The target is the DNA-binding protein H-NS from Rhodobacterales: MNFELKSMSRKELEKLRRDVDNALEKVESRELKLAHDAAAKAAADFGFSLEEVSALSDGKTRGSKGPRSVSPAKYRNPADESQTWTGRGRQPDWYKTAMSNGTDPATLEI

The starting design is a minibinder of 65 residues: SNNSYLRRKKRYLINLLLKIMIAISKKVRDEAKKSGDPEKVEKMRKKIGRIFAELRKIIIRLLSQ

Backbone model:
């Protein structure tokens, strides 16, 4: 559908401009999110977290002295996307609660 | 729109992607030195090639504002 700009009032044009600006900002934010997720996936494929990698250029990574294996997250808490678990070691409380409720682990997989 | 917040996020992501490529390169170099198995080394090289091509495309997209 073509917009006929010449037939629009000033108010209508100002609203359209705001709507276009908002849409462009949403598109750019989505593109940055996709780039971030691709970075996280690439790092995880080789056993790195984004937090670990972002610290590398300090030249003095204090947390990397010990042999801390970084495994990719396998599960995510649907109630809180910042809570993840590798599937190894001790189960987090949110995962234990989901299992005790009969939730299928495959539904929590990333 | 080129607001300073989005520009800073792009720069951060480009730097992060470069750090990821450096970290992966180091890990692969270290594993190739330890492994005498040429099949394992070649499989890892192919995986890296695909991943680096994907990351490079993302970096170019972010730079081509």
């Amino acid at each position: 559908m073509n917009f006929e700009l010449k037939s629009m009032s000033r108010k209508e044009l100002e609203k359209l401009r705001r709507d276009v600006d908002n849409a462009l900002e949403k598109v750019e934010s989505r593109e940055l999110k996709l780039a971030h997720d691709a970075a996280a996936k690439a790092a995880a494929d080789f056993g790195f977290s984004l937090e670990e990698v972002s610290a590398l250029s300090d030249g003095k990574t204090r947390g990397s002295k010990g042999p801390r294996s970084v495994s990719p997250a396998k599960y995510r808490n649907p109630a809180d996307e910042s809570q993840t678990w590798t599937g190894r070691g001790r189960q987090p409380d949110w995962y234990k609660t989901a299992m005790s409720n009969g939730t299928d682990p495959a539904t929590l997989e990333i | 729109s080129n607001n300073s917040y989005l520009r800073r996020k792009k720069r951060y992501l480009i730097n992060l992607l470069l750090k990821i490529m450096i970290a992966i390169s180091k890990k692969v170099r270290d594993e190739a030195k330890k492994s005498g198995d040429p099949e394992k080394v070649e499989k890892m090289r192919k995986k890296i090639g695909r991943i680096f091509a994907e990351l490079r495309k993302i970096i170019i997209r972010l730079l081509s504002q």

The site is a largely helical stretch of the target, where alanines 35, 38, 39, 42 and 43 lie among larger nonpolar residues, including Leu32, Phe46, Phe48, Leu50 and Val53. Acidic residues and serines border this surface, and both binder helices meet it. All structures and binding effects described here are predicted by computation rather than measured. Each variant is compared with the reference, the best design up to that round.

## Round 1

The verdict on p.Leu13Gln is a predicted loss of binding. Binder Leu13 rests against target Leu32 and His36, whereas the variant cannot be placed reliably. A polar amide probably suits this patch less well than a hydrocarbon side chain.

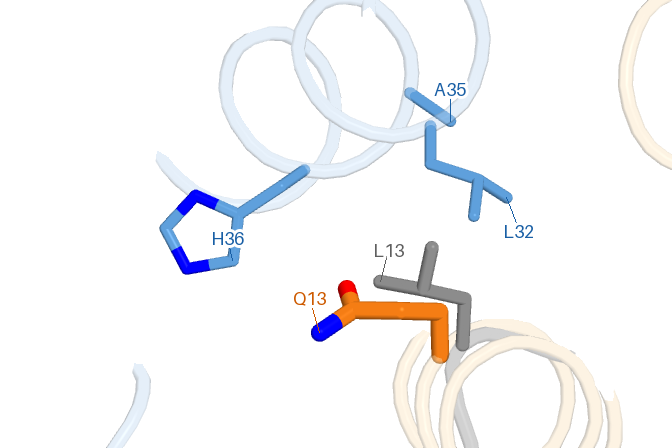
The p.Leu13Gln edit, with the old side chain gray, the new one orange, and target Leu32, Ala35 and His36 blue. Dashes in these pictures mark polar contacts in a single prediction; the discussion ignores those that don't recur across predictions.

## Round 2

For p.Asn3Ile + p.Leu16Val, predicted binding decreases. Binder Asn3 has no lasting contact, but Leu16 touches target Leu50, Val53 and Ser54. Shortening it is the likelier cause, although the edits are not separated and the variant's placement is uncertain.

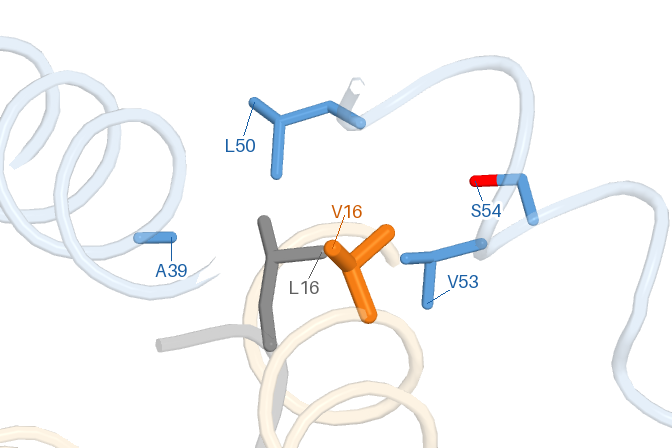
The p.Leu16Val edit beside target Ala39, Leu50, Val53 and Ser54.

## Round 3

The p.Lys19His variant is predicted to be a worse binder. Binder Lys19 hydrogen-bonds to target Ser57 and the backbone of Ser54. Histidine may lack the reach for these bonds, though no dependable model of its contacts emerges.

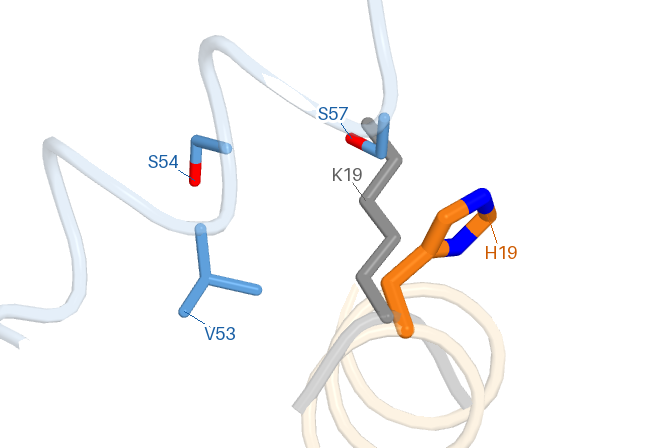
The p.Lys19His edit near target Val53, Ser54 and Ser57.

## Round 4

What p.Ala23Asp produces is weaker modelled binding. Binder Ala23 lies against target Phe48, and the variant has no well-defined bound position. Putting a carboxylate against an aromatic ring plausibly strips water from the charge without offering it a partner.

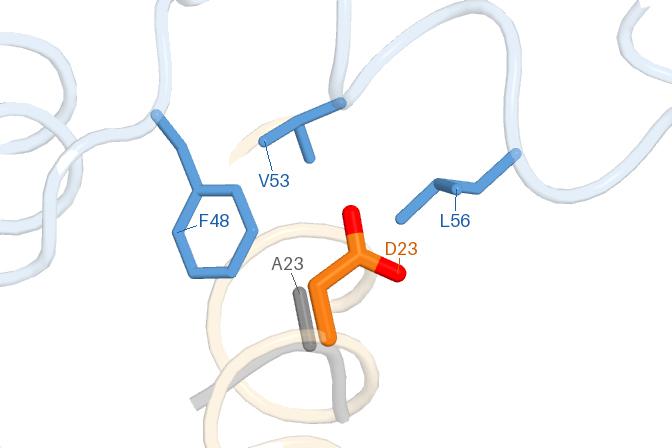
The p.Ala23Asp edit with target Phe48, Val53 and Leu56.

## Round 5

The binder bearing p.Ile20Ala + p.Ile58Thr is expected to engage the target less tightly than the reference. Binder Ile20 meets target Ala39, Ala43 and Val53, while Ile58, on the second binder helix, meets target Ala35. Both edits remove nonpolar surface, so either could be responsible; the new contacts are unresolved.

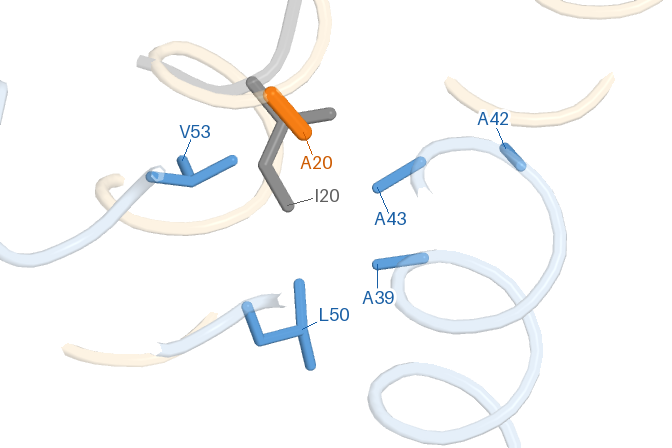
The p.Ile20Ala edit facing target Ala39, Ala43 and Val53.

## Round 6

The p.Leu13Ile edit is computed to be beneficial. Binder residue 13 keeps target Leu32 and trades His36 for Ala35, while binder Leu16 gains target Ala39. Branching nearer the backbone may fit this surface better while preserving hydrophobicity. The variant becomes the reference.

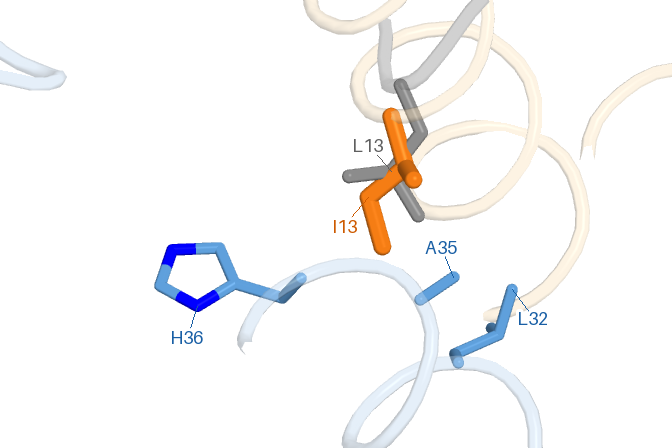
The p.Leu13Ile edit beside target Leu32, Ala35 and His36.

## Round 7

With p.Tyr12Ser + p.Ala23Ile, predicted affinity falls. Binder residue 12 loses its hydrogen bond to target Ser54, and binder Lys19 loses its bond to that serine's backbone, though it now leans on target Ser57. Binder Ile23 adds target Val53 and Leu56 to the Phe48 contact. The lost bonds may outweigh this packing, or the added bulk may itself be unfavorable.

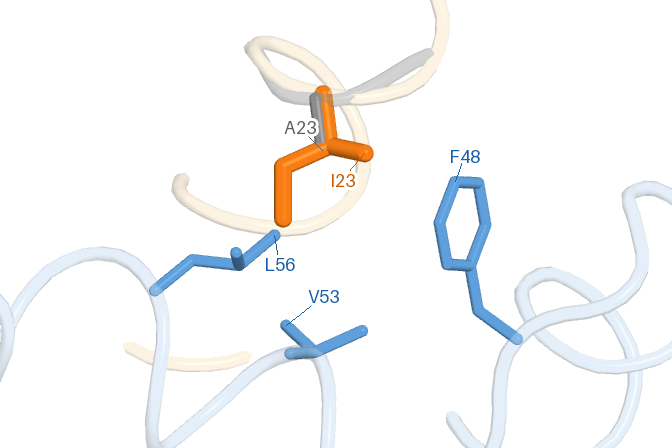
The p.Ala23Ile edit among target Phe48, Val53 and Leu56.

## Round 8

The p.Ile13Trp + p.Ile20Phe variant is modelled as a far worse binder. In the reference, Ile13 contacts target Leu32 and Ala35, and binder Ile20 contacts target Ala39, Ala43, Leu50 and Val53. No reliable complex emerges for the variant, perhaps because one or both aromatic side chains hold the helices apart.

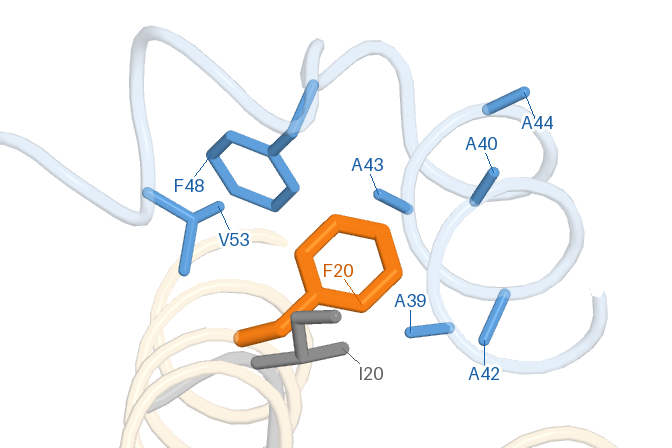
The p.Ile20Phe edit near target Ala39, Ala43, Phe48 and Val53.

## Round 9

The p.Gln65Ser edit leaves computed binding essentially unaltered. The binder's terminal glutamine hydrogen-bonds to target Glu31, whereas serine finds no stable partner. A bond at a chain end, competing with water, probably contributes little. The reference keeps Gln65.

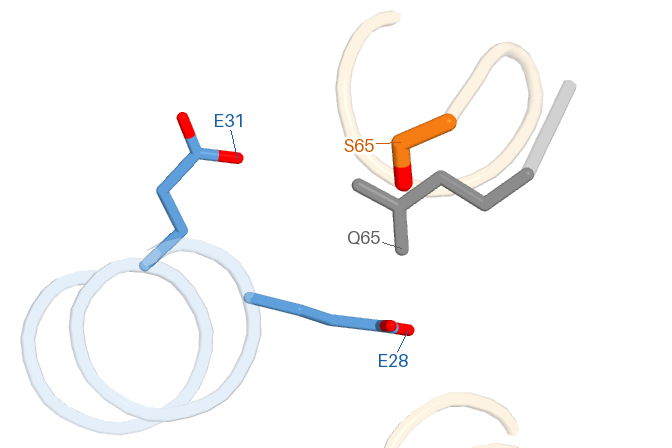
The p.Gln65Ser edit with target Glu28 and Glu31.

## Round 10

The binder carrying p.Lys19Ala + p.Ile20Met is predicted to hold the target far less tightly than the reference. Alanine cannot reproduce binder Lys19's side-chain bond to the target Ser54 backbone and may also lose target Val53. Methionine may fit poorly where binder Ile20 meets target Ala39 and Ala43. Without a trustworthy model of the complex, both explanations remain open.

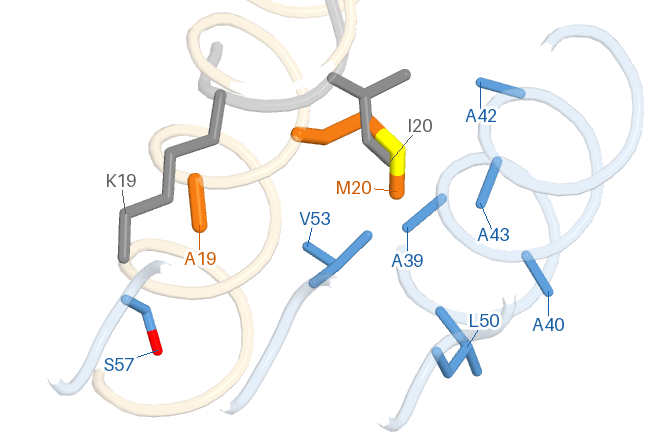
The p.Lys19Ala + p.Ile20Met edits near target Ala39, Ala43, Val53 and Ser57.

## Round 11

The computed verdict on p.Ile51Tyr is detrimental. Binder Ile51 touches target Phe46; tyrosine retains this, reaches target Ala42 and hydrogen-bonds to Asp45. Elsewhere, binder Lys19 gains target Ser57, but binder Ile20 loses target Ala43. These mostly added contacts do not readily explain the decline.

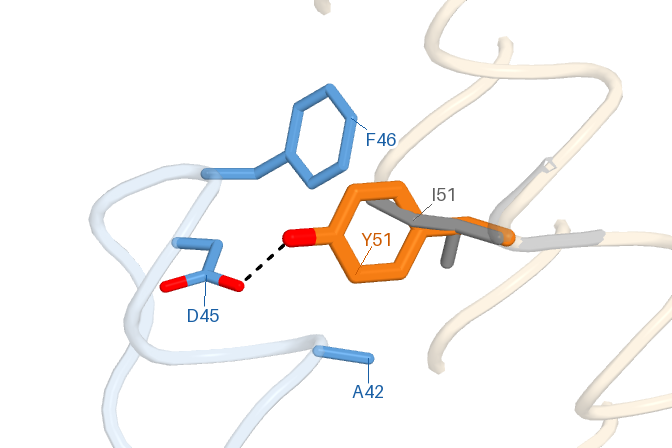
The p.Ile51Tyr edit beside target Ala42, Asp45 and Phe46.

## Round 12

For p.Ile48Ala, predicted binding increases. Ile48, on the second binder helix, presses against target Phe46, which alanine only grazes, and binder Ile20 loses target Ala43. The contacts do not account for the gain, although relief of crowding around the ring is conceivable. Ala48 joins Ile13 in the reference.

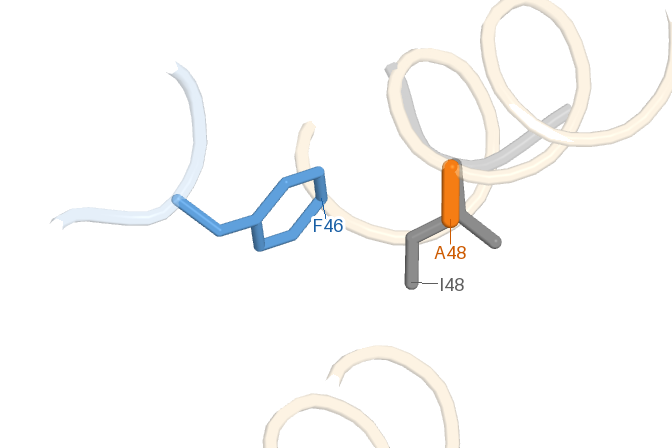
The p.Ile48Ala edit next to target Phe46.

## Round 13

The p.Lys27Tyr edit is predicted to be roughly neutral. Binder Lys27 hydrogen-bonds to the backbone of target Phe46 and touches Phe48. Tyrosine gives up the bond but lies against both rings, and binder Val28 gains target Phe46. Packing may compensate for the lost bond; the edit is not retained.

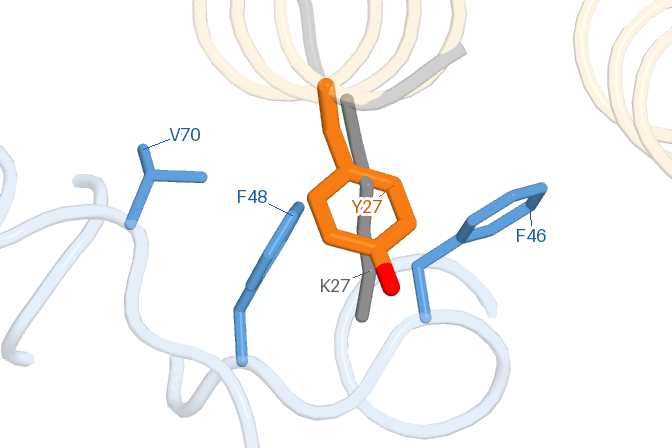
The p.Lys27Tyr edit with target Phe46 and Phe48.

## Round 14

The result of p.Ile13Ser is weaker predicted binding. Serine scarcely reaches target Leu32 and Ala35, both covered by isoleucine, and binder Lys10 and Leu62 also lose target Leu32. Together with the glutamine variant, this suggests that binder position 13 needs nonpolar surface.

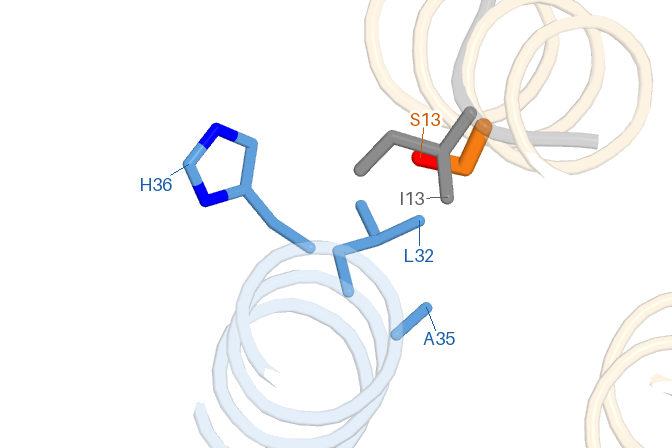
The p.Ile13Ser edit facing target Leu32, Ala35 and His36.

## Round 15

The binder bearing p.Lys10Arg + p.Ile20Val is expected to engage the target more tightly than the reference. Arginine preserves the salt bridge to target Glu28 and the contact with Leu32. Valine keeps target Ala39 and Val53 and adds Ala42 and Ala43, while binder Ile24 and Met44 gain target Ala42 and Phe46, respectively. The smaller side chain may let the helices settle closer, but neither edit is tested alone. Both enter the reference.

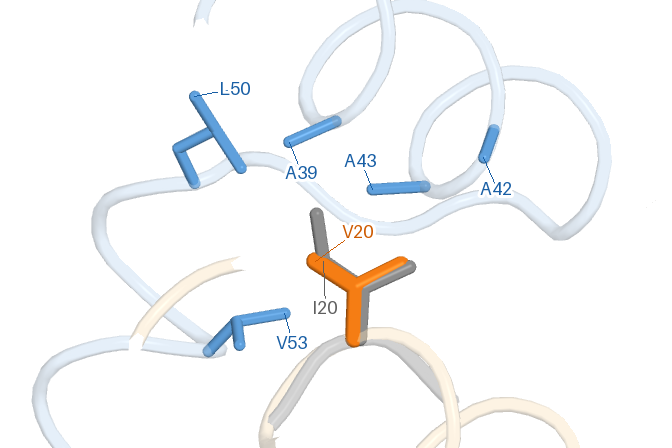
The p.Ile20Val edit among target Ala39, Ala42, Ala43 and Val53.

## Round 16

The p.Arg56Met edit is computed to be inconsequential. Neither side chain at this position on the second binder helix contacts the target persistently, which probably explains the indifference. Arg56 stays.

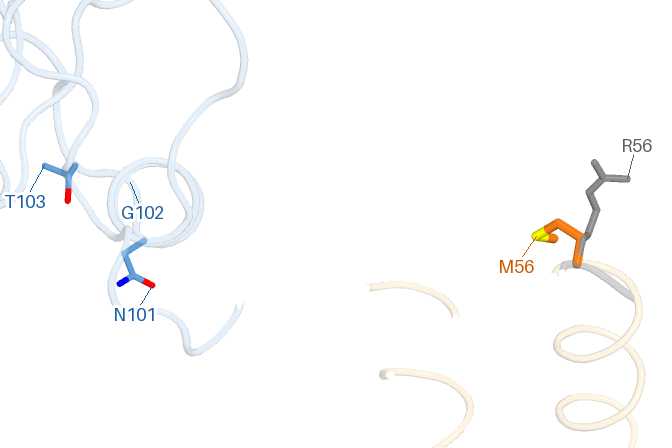
The p.Arg56Met edit with target Asn101, Gly102 and Thr103.

## Round 17

For p.Arg56Gln, predicted binding shows no appreciable change. Glutamine, like arginine, has no regular partner on the target, consistent with a position outside the interface. The reference is unchanged.

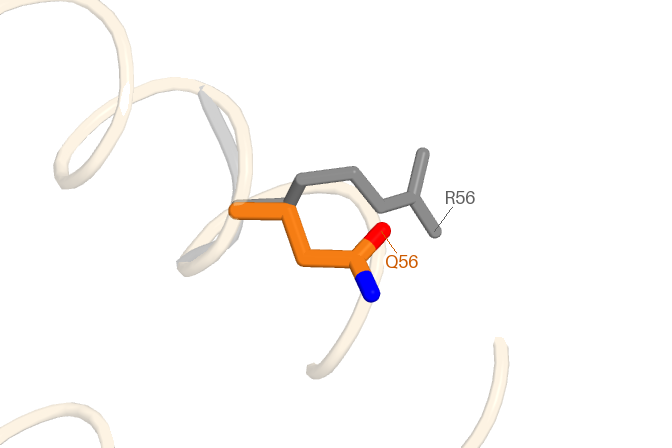
The p.Arg56Gln edit, with no target residue near enough to draw.

## Round 18

The p.Leu17Lys + p.Lys27Phe variant is predicted to be a much worse binder. Binder residue 17 leaves target Ala39 for Ala35, bonding to its backbone. Binder Phe27 keeps both target phenylalanines but loses the backbone bond to Phe46. Although binder Val28 gains target Phe46, binder Val20, Ala23 and Met44 lose target Ala39, Phe48 and Phe46, respectively. Since tyrosine is tolerated at binder position 27, a partly buried charge at 17 is the likelier, though unproven, cause.

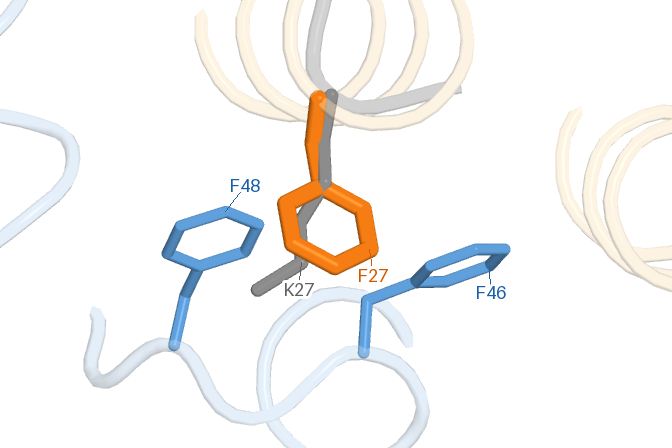
The p.Lys27Phe edit beside target Phe46 and Phe48.

The best design overall carries p.Lys10Arg + p.Leu13Ile + p.Ile20Val + p.Ile48Ala: SNNSYLRRKRRYIINLLLKVMIAISKKVRDEAKKSGDPEKVEKMRKKAGRIFAELRKIIIRLLSQ

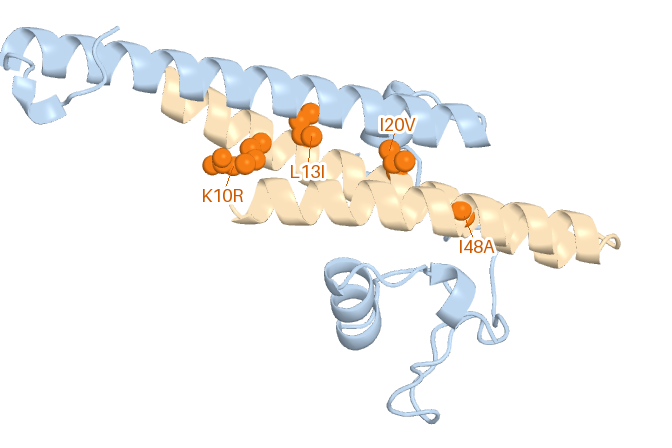
The final complex, with the target pale blue, the binder pale orange and side chains that differ from the start as orange spheres.

This design has a confidently modelled interface and is predicted to bind far better than the start. The predictions favor an aliphatic face on the first binder helix, matched to the target's alanine-rich surface. On that face, isoleucine is the best residue tried at 13, ahead of leucine, glutamine and serine. Paired edits more tentatively support leucine at binder positions 16 and 17 and valine at 20.

Around target Phe46 and Phe48, the predictions favor binder alanines at 23 and 48, isoleucine over tyrosine at 51, and either lysine or tyrosine at 27. At the polar margins, the favored design has Arg10 paired with target Glu28 and keeps its own Lys19 near target Ser54 and Ser57. Binder positions 56 and 65 tolerate the substitutions tried. The predictions discourage polar or charged side chains within the binder's nonpolar face, clearly at 13 and 23 and probably at 17, and, on the evidence of paired edits, bulky or long ones at 13 and 20.